The target is a DUF4440 domain-containing protein.

Target sequence: MKRTLRYFGTCGLFALFAFVALRPAFAQDKLVEEANSTWNSHFNKGDAHGLAALYDEKAIVSPGNGKTVQGREEIEKLFKSYFDAGVHDHTIDVVHASRAGNVMYETANWTAVLEKDGKKTQFKGVLLKVMTKSADGKWHTTAHTWNAEENK

Starting minibinder sequence: MIEKRTYFDEEYKVIILVEILDIPGAEDFVVIVFNFYDKDGKPVLNYFGLAKKDKDLDELIKEAIEEIKKKYFEKKQ

This is the structural model for those sequences.
Amino acid sequence: MKRTLRYFGTCGLFALFAFVALRPAFAQDKLVEEANSTWNSHFNKGDAHGLAALYDEKAIVSPGNGKTVQGREEIEKLFKSYFDAGVHDHTIDVVHASRAGNVMYETANWTAVLEKDGKKTQFKGVLLKVMTKSADGKWHTTAHTWNAEENK
Amino acid sequence: MIEKRTYFDEEYKVIILVEILDIPGAEDFVVIVFNFYDKDGKPVLNYFGLAKKDKDLDELIKEAIEEIKKKYFEKKQ
Repeated sequence: MKRTLRYFGTCGLFALFAFVALRPAFAQDKLVEEANSTWNSHFNKGDAHGLAALYDEKAIVSPGNGKTVQGREEIEKLFKSYFDAGVHDHTIDVVHASRAGNVMYETANWTAVLEKDGKKTQFKGVLLKVMTKSADGKWHTTAHTWNAEENK
Repeated sequence: MIEKRTYFDEEYKVIILVEILDIPGAEDFVVIVFNFYDKDGKPVLNYFGLAKKDKDLDELIKEAIEEIKKKYFEKKQ
């Protein structure tokens, strides 16, 4: 059984689509691609501190299991726990990206590998990542949530 | 800001934990995460969305839960 989340609420995606019509899709894809590349680099090196630095200092992460955390310190601890458990080889494949002013979001398919006691299990899911542009002109991830299922 | 609400759906016998994530720097938007568990506490479904704050939050959550139930729990005839 697969659980794929493509919906936002009944009206939200339609309103964001109108804003996307005023922005070039090429520029949005490039920003998201660069952000994902940087994120995956830190994740796949097991660099929890560097990964957490990509988040806003007030960022919220919900892994889709009720263990939602806030702030860089808690986000670092969360991702370190995944690395300690043996999670690696994270990939992101963008499905949709959109920008409205200083807010940008993406939905994407992700995969990762859990290696435990020599056994590898692949996991996959859908993620939502919201990025905001701070006063210094830099984009940071401000909200991040995903679901997960075993890739059989 | 993280707000959590718990609902029980009598029709499908599921517990729904809703997490409401206010986005710093994007106050016009909210992320809402829905975690469904069966009566034994086993995960059944996770769903999430990004919404514009143009409605009362309770109304948004109610509408989203009904949409999720229709898509994932309603039997096809």

All structures and outcomes here were computed rather than measured, with each swap's effect on binding inferred from a model of the complex.

## Variant 1: Y47K/K52P

Y47K/K52P, both in the binder's fourth strand, came out ahead of the starting design in the prediction. Y47 had rested against target Y7, whereas lysine found no lasting partner, and position 52 only grazed the target before and after. The binder shifted: its P24 backbone gained a hydrogen bond to target T142 and its N46 met target G64, although its L50 left target V130. The benefit may have come from this repositioning. The variant became the working design.

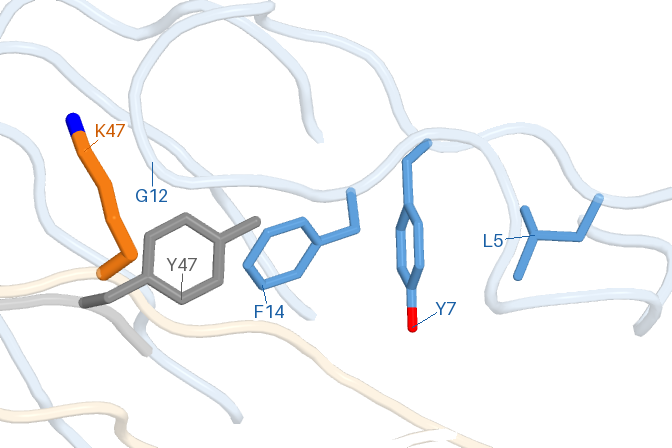
Y47K is shown with target L5, Y7, G12 and F14, with the old side chain gray, the new one orange and target residues blue, as in all close-ups. Dashes in these pictures mark polar contacts in a single prediction; some don't hold up in repeat predictions, and the text doesn't count them.

## Variant 2: I23T/E67A

The loop swap I23T, paired with E67A in the helix, underperformed in silico. I23 had lain against target V130, T142 and A143, but the smaller, more polar threonine kept only V130. Position 67 had no stable contact in either form, making the loop the likelier cause.

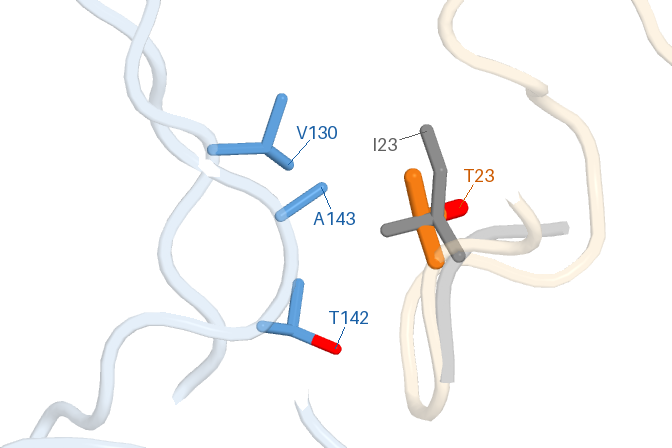
I23T is shown with target V130, T142 and A143.

## Variant 3: D22I

D22I, in the second strand, was computed to be about neutral and was not kept. Both side chains merely brushed target I60. As the binder shifted, its F29 reached target V103 and V130 while its P24 lost the hydrogen bond, changes that may have offset each other.

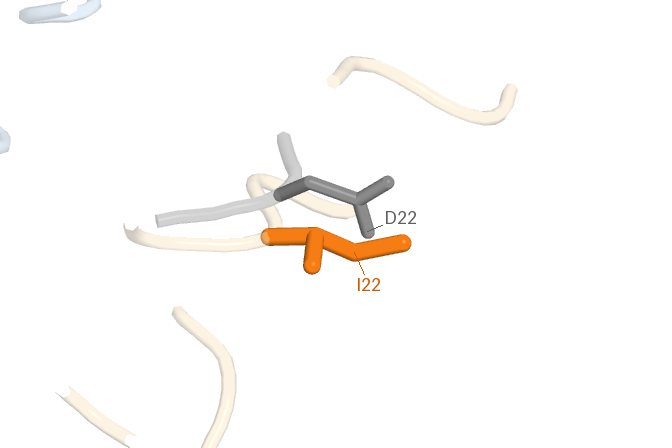
D22I is shown with no target residue close enough to be drawn.

## Variant 4: L17N/L21F/K47Y

The strand swaps L17N/L21F/K47Y came out far behind the working design in the prediction. N17 lost leucine's faint touch on target G66, F21 reached beyond target I60 to S62, and Y47 met target G12 and F14. However, hydrogen bonds from binder P24 to target T142 and from binder Y37 to the target N65 backbone disappeared. The added rings may have cost more than they contributed.

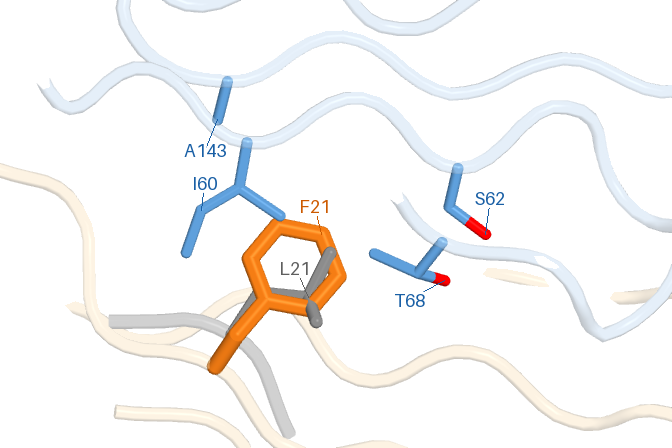
L21F is shown with target I60, S62, T68 and A143.

## Variant 5: L21F/V33L

L21F/V33L, in the second and third strands, was computed to be strongly unfavorable. L21 had sat against target I60 and V33 against target T145; with both enlarged, the model could not place the binder reliably. Crowding was plausible, though neither swap was tested alone.

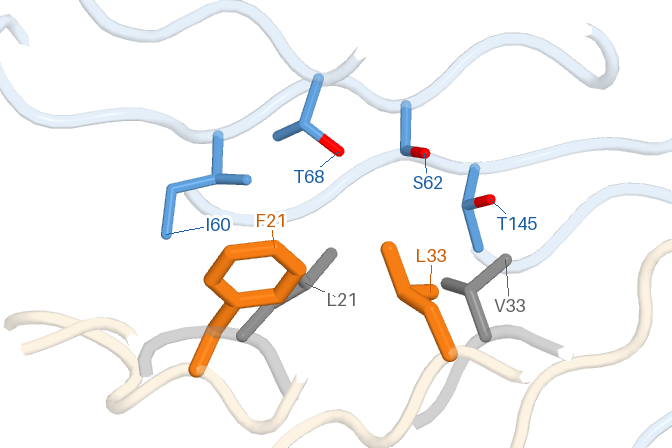
L21F and V33L are shown with target I60, S62, T68 and T145.

## Variant 6: A51V

On its own, A51V in the fourth strand underperformed in silico. Alanine had skimmed target F17, whereas valine settled against target F14. The binder moved, restoring its L50 contact with target V130 but breaking its P24 hydrogen bond. Extra hydrophobic contact apparently did not compensate in this setting.

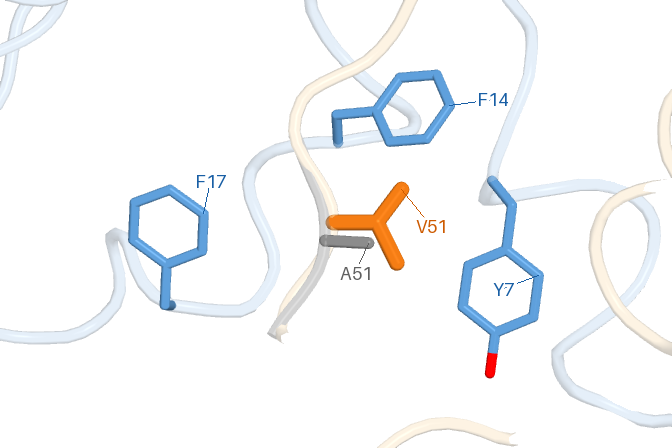
A51V is shown with target Y7, F14 and F17.

## Variant 7: L60V

The helix swap L60V came out behind in the prediction. Shortening the side chain removed a light touch on target F17, and binder I23 and P24 lost, respectively, their packing and hydrogen bond with target T142. Valine suits helices less well than leucine, so the effect may have passed through the binder's own fold.

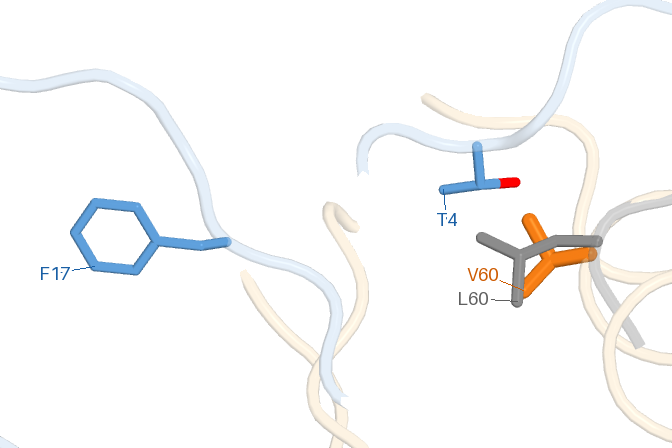
L60V is shown with target T4 and F17.

## Variant 8: L21S/A51D

With the strand swaps L21S/A51D, the binder underperformed badly in silico. No trustworthy binding arrangement emerged. Serine removed the hydrophobic bulk that had met target I60, and aspartate put a charge where alanine had bordered target F17. Either could have been responsible.

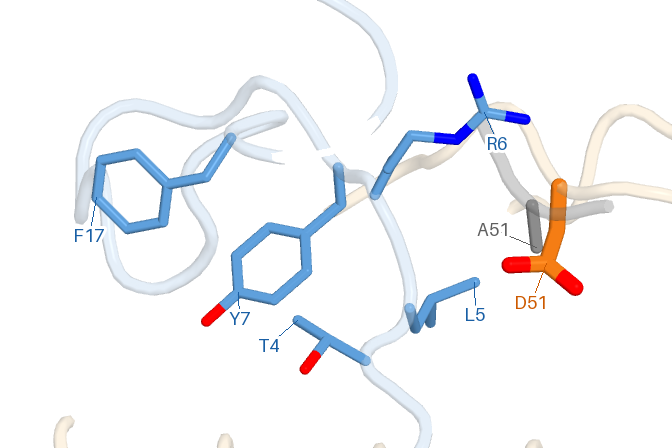
A51D is shown with target T4, L5, R6, Y7 and F17.

## Variant 9: L50V/A64G

L50V in the fourth strand, together with A64G in the helix, was computed to be unfavorable. L50 had leaned on target Y105 and A64 on target F14, but their smaller replacements made only glancing contacts. The binder shifted and gained contacts through its F29 and Y37, while its P24 lost its hold on target K58 and its hydrogen bond to target T142. Glycine may also have loosened the helix.

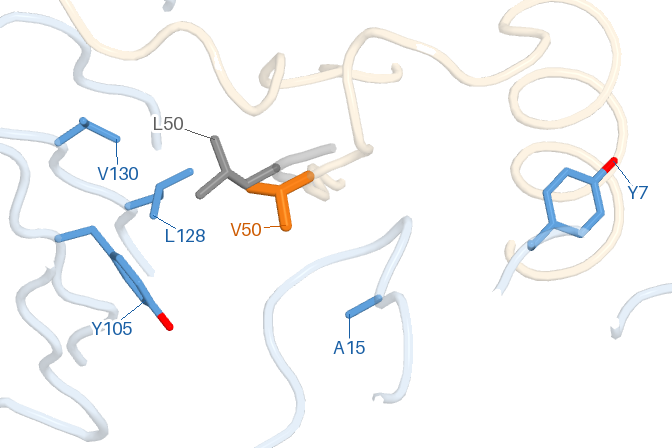
L50V is shown with target Y7, A15, Y105, L128 and V130.

## Variant 10: K47Y

Restoring tyrosine in the fourth strand with K47Y left the design behind in the prediction. Unlike lysine, the ring lay against target F14, but the binder shifted and its I23 and P24 lost interactions with target T142. This single swap supported lysine as a contributor in variant 1, and showed that a new contact could accompany a poorer overall fit.

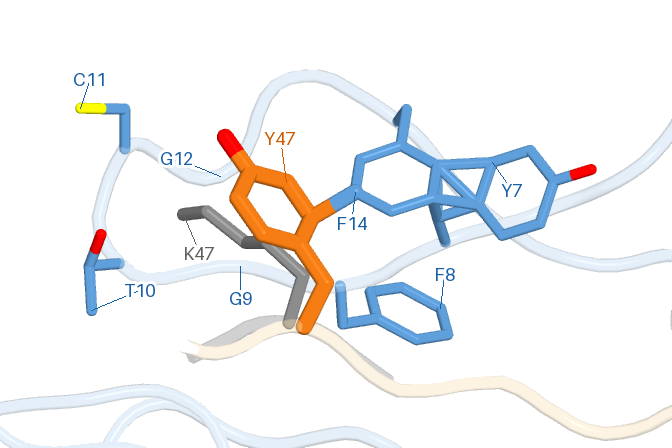
K47Y is shown with target Y7, F8, G9, T10, C11, G12 and F14.

## Variant 11: I23R

The loop swap I23R was computed to be highly unfavorable. Isoleucine had covered target V130, T142 and A143, and with arginine the binder's placement became uncertain. A long, charged side chain was probably a poor match for this largely nonpolar patch.

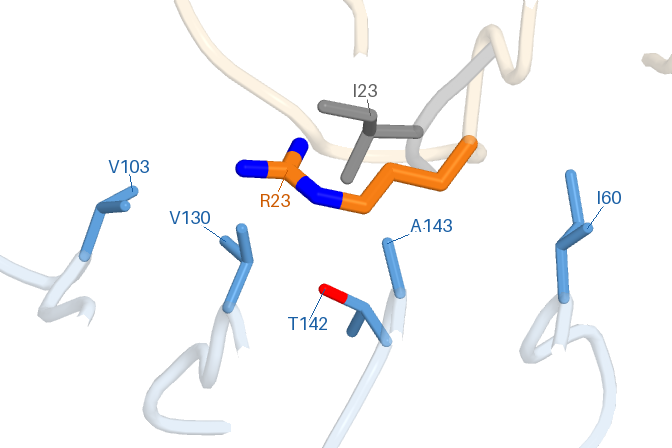
I23R is shown with target I60, V103, V130, T142 and A143.

## Variant 12: F48L

F48L, in the fourth strand, underperformed by a wide margin in silico. The phenylalanine had spanned target V126, L127, L128, T145 and W146, and leucine yielded no dependable model of the complex. Hydrophobicity alone seemed insufficient here, with the ring's size and flat shape probably needed to bridge the target's strands.

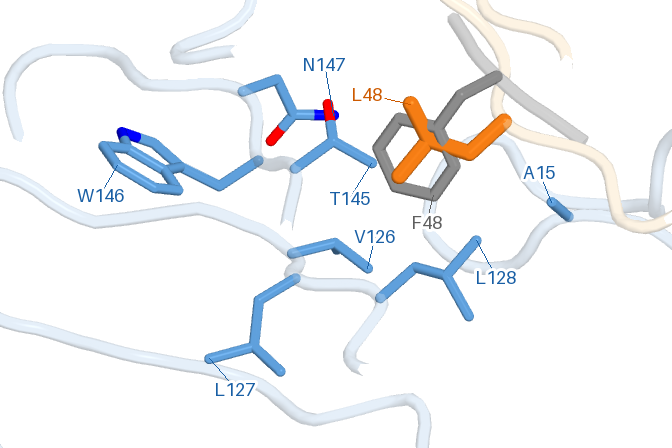
F48L is shown with target A15, V126, L127, L128, T145, W146 and N147.

## Variant 13: F34I/N46A/I68R

F34I/N46A/I68R, spread over two strands and the helix, came out behind in the prediction. Position 34 stayed clear of the target. A46 still touched target N147 but lacked asparagine's hydrogen bond there and its contact with target G64, while R68 traded isoleucine's hydrophobic partner, target F14, for C11. The binder shifted, gaining a hydrogen bond through its K4 but losing those of its P24 and Y37. No one swap could be blamed.

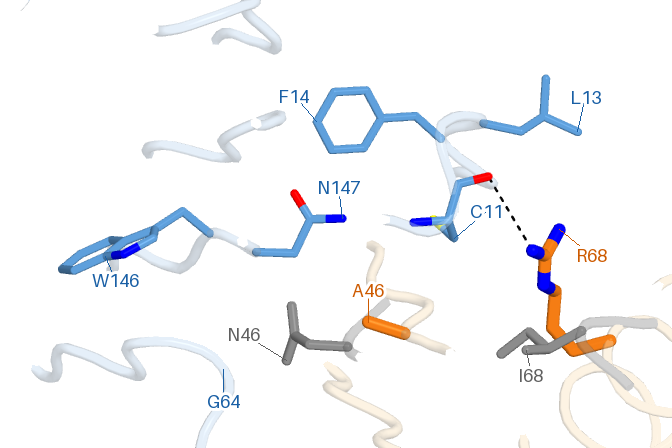
N46A and I68R are shown with target C11, L13, F14, G64, W146 and N147.

## Variant 14: L50E/L60E/A64M

The strand and helix swaps L50E/L60E/A64M were computed to be severely unfavorable. The original residues had met target Y105, F17 and F14, respectively, and afterward no reliable arrangement was found. Placing negative charges beside aromatic side chains was a likely cost, and the longer methionine may have added crowding.

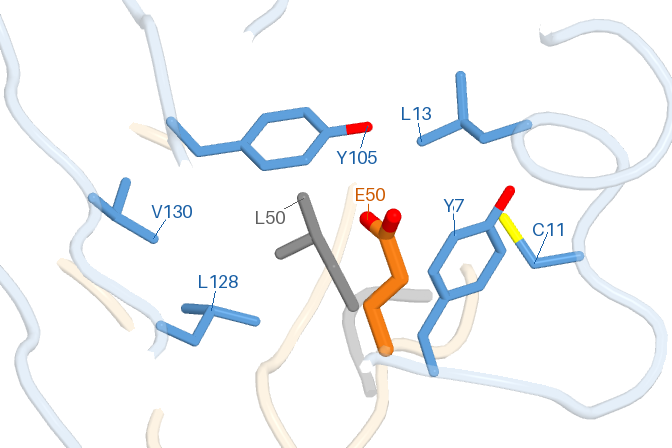
L50E is shown with target Y7, C11, L13, Y105, L128 and V130.

## Variant 15: V31A

V31A, in the third strand, came out far behind in the prediction. Valine had nestled against target L128, and with alanine the model could not settle on a position for the binder. Trimming it probably left a gap in the interface and may also have weakened the strand, since valine favors sheets.

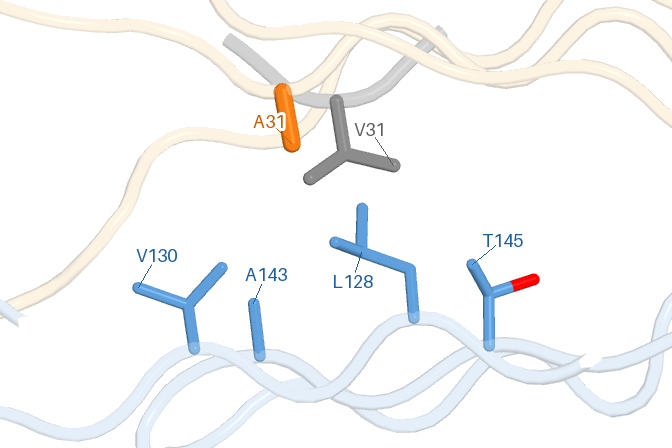
V31A is shown with target L128, V130, A143 and T145.

## Variant 16: F34Y/A51V/K55V

The strand swaps F34Y and A51V, joined by K55V in a loop, outperformed the working design in silico. Neither Y34 nor V51 held a lasting target contact, but V55 reached target T4, which lysine had not. Binder N46 gained a hydrogen bond to the target W146 backbone and binder L50 regained target V130, although the P24 hydrogen bond was lost. Since A51V alone had been unfavorable, the gain presumably depended on its companions. All three swaps entered the working design.

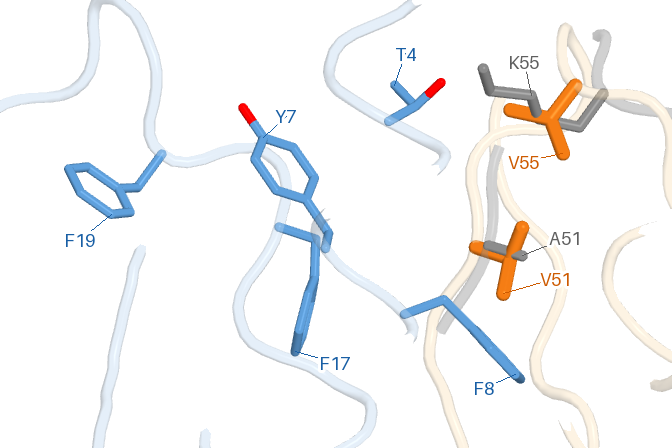
K55V and A51V are shown with target T4, Y7, F8, F17 and F19.

## Variant 17: L17F/F48P

L17F/F48P, in the second and fourth strands, underperformed sharply in silico. The modelled placement became unreliable. L17 had only grazed target G66, so suspicion fell mainly on proline, which removed the ring lying across target V126 to L128 and the backbone NH that a strand uses for hydrogen bonding.

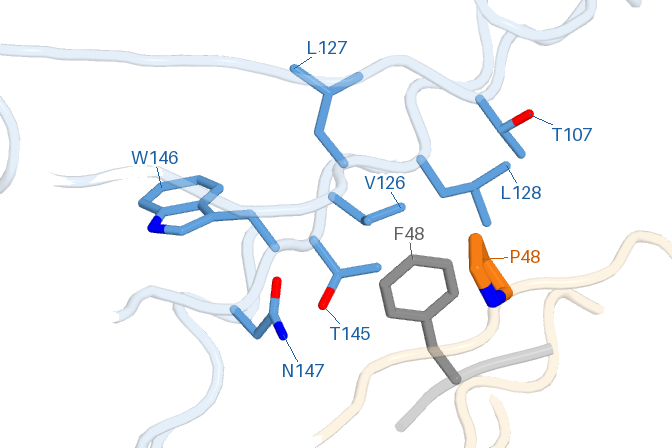
F48P is shown with target T107, V126, L127, L128, T145, W146 and N147.

## Variant 18: Y37F

Y37F, in the third strand, was computed to be favorable and joined the working design. Tyrosine had hydrogen-bonded to the backbone of target N65, whereas phenylalanine rested against that residue. The hydroxyl's bond may not have repaid the cost of shedding water, leaving the plain ring a better fit.

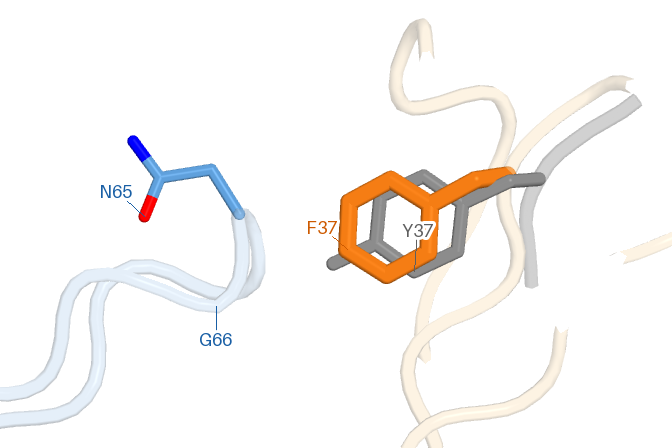
Y37F is shown with target N65 and G66.

## Variant 19: I23P/F29L

I23P in the loop, with F29L in the third strand, came out ahead in the prediction and was kept. Proline preserved isoleucine's contacts with target V130, T142 and A143, while position 29 exchanged packing against target F17 for a light touch on target V103. Binder P24 recovered its hydrogen bond to target T142, though binder F48 lost contact with target W146. Proline may have stiffened the loop in a useful shape, but the two swaps were not separated.

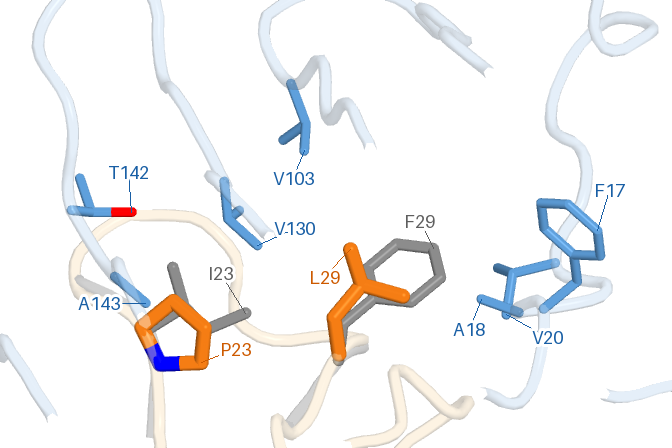
I23P and F29L are shown with target F17, A18, V20, V103, V130, T142 and A143.

## The final design

The best design overall carried I23P/F29L/F34Y/Y37F/Y47K/A51V/K52P/K55V. It far outperformed the starting design in silico, with a confidently predicted interface.

Final sequence: MIEKRTYFDEEYKVIILVEILDPPGAEDLVVIVYNFFDKDGKPVLNKFGLVPKDVDLDELIKEAIEEIKKKYFEKKQ

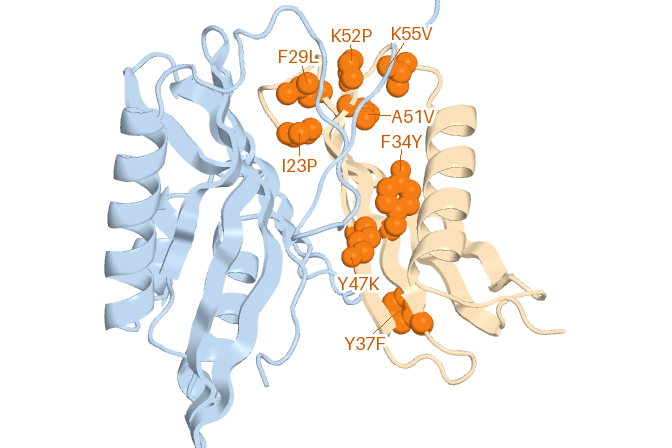
The whole final complex is shown with the target pale blue, the binder pale orange and side chains that differ from the start as orange spheres.

The predictions favored a closely fitted hydrophobic face against the target's strands. Single swaps gave the clearest evidence for an aromatic ring at binder position 48, over target V126 to L128 and T145, and for valine rather than alanine at 31, against target L128. At 23, they favored a compact nonpolar residue, isoleucine or proline, facing target V130, T142 and A143. Combined swaps suggested keeping binder L21 against target I60, V33 against target T145, and L50 against target Y105, L128 and V130.

Around that face, the models preferred phenylalanine to tyrosine at binder position 37, lysine to tyrosine at 47, and leucine to valine at 60. They retained hydrogen bonds from binder N46 to the target W146 backbone and from the never-varied binder E19 to target S62 and T68. The binder's P24 hydrogen bond to target T142 often accompanied better predictions but was not essential.

The predictions disfavored charges on the hydrophobic face, shrinking its central side chains, and enlarging binder L21 and V33 together. They rewarded an added contact only when the rest of the interface still fitted well.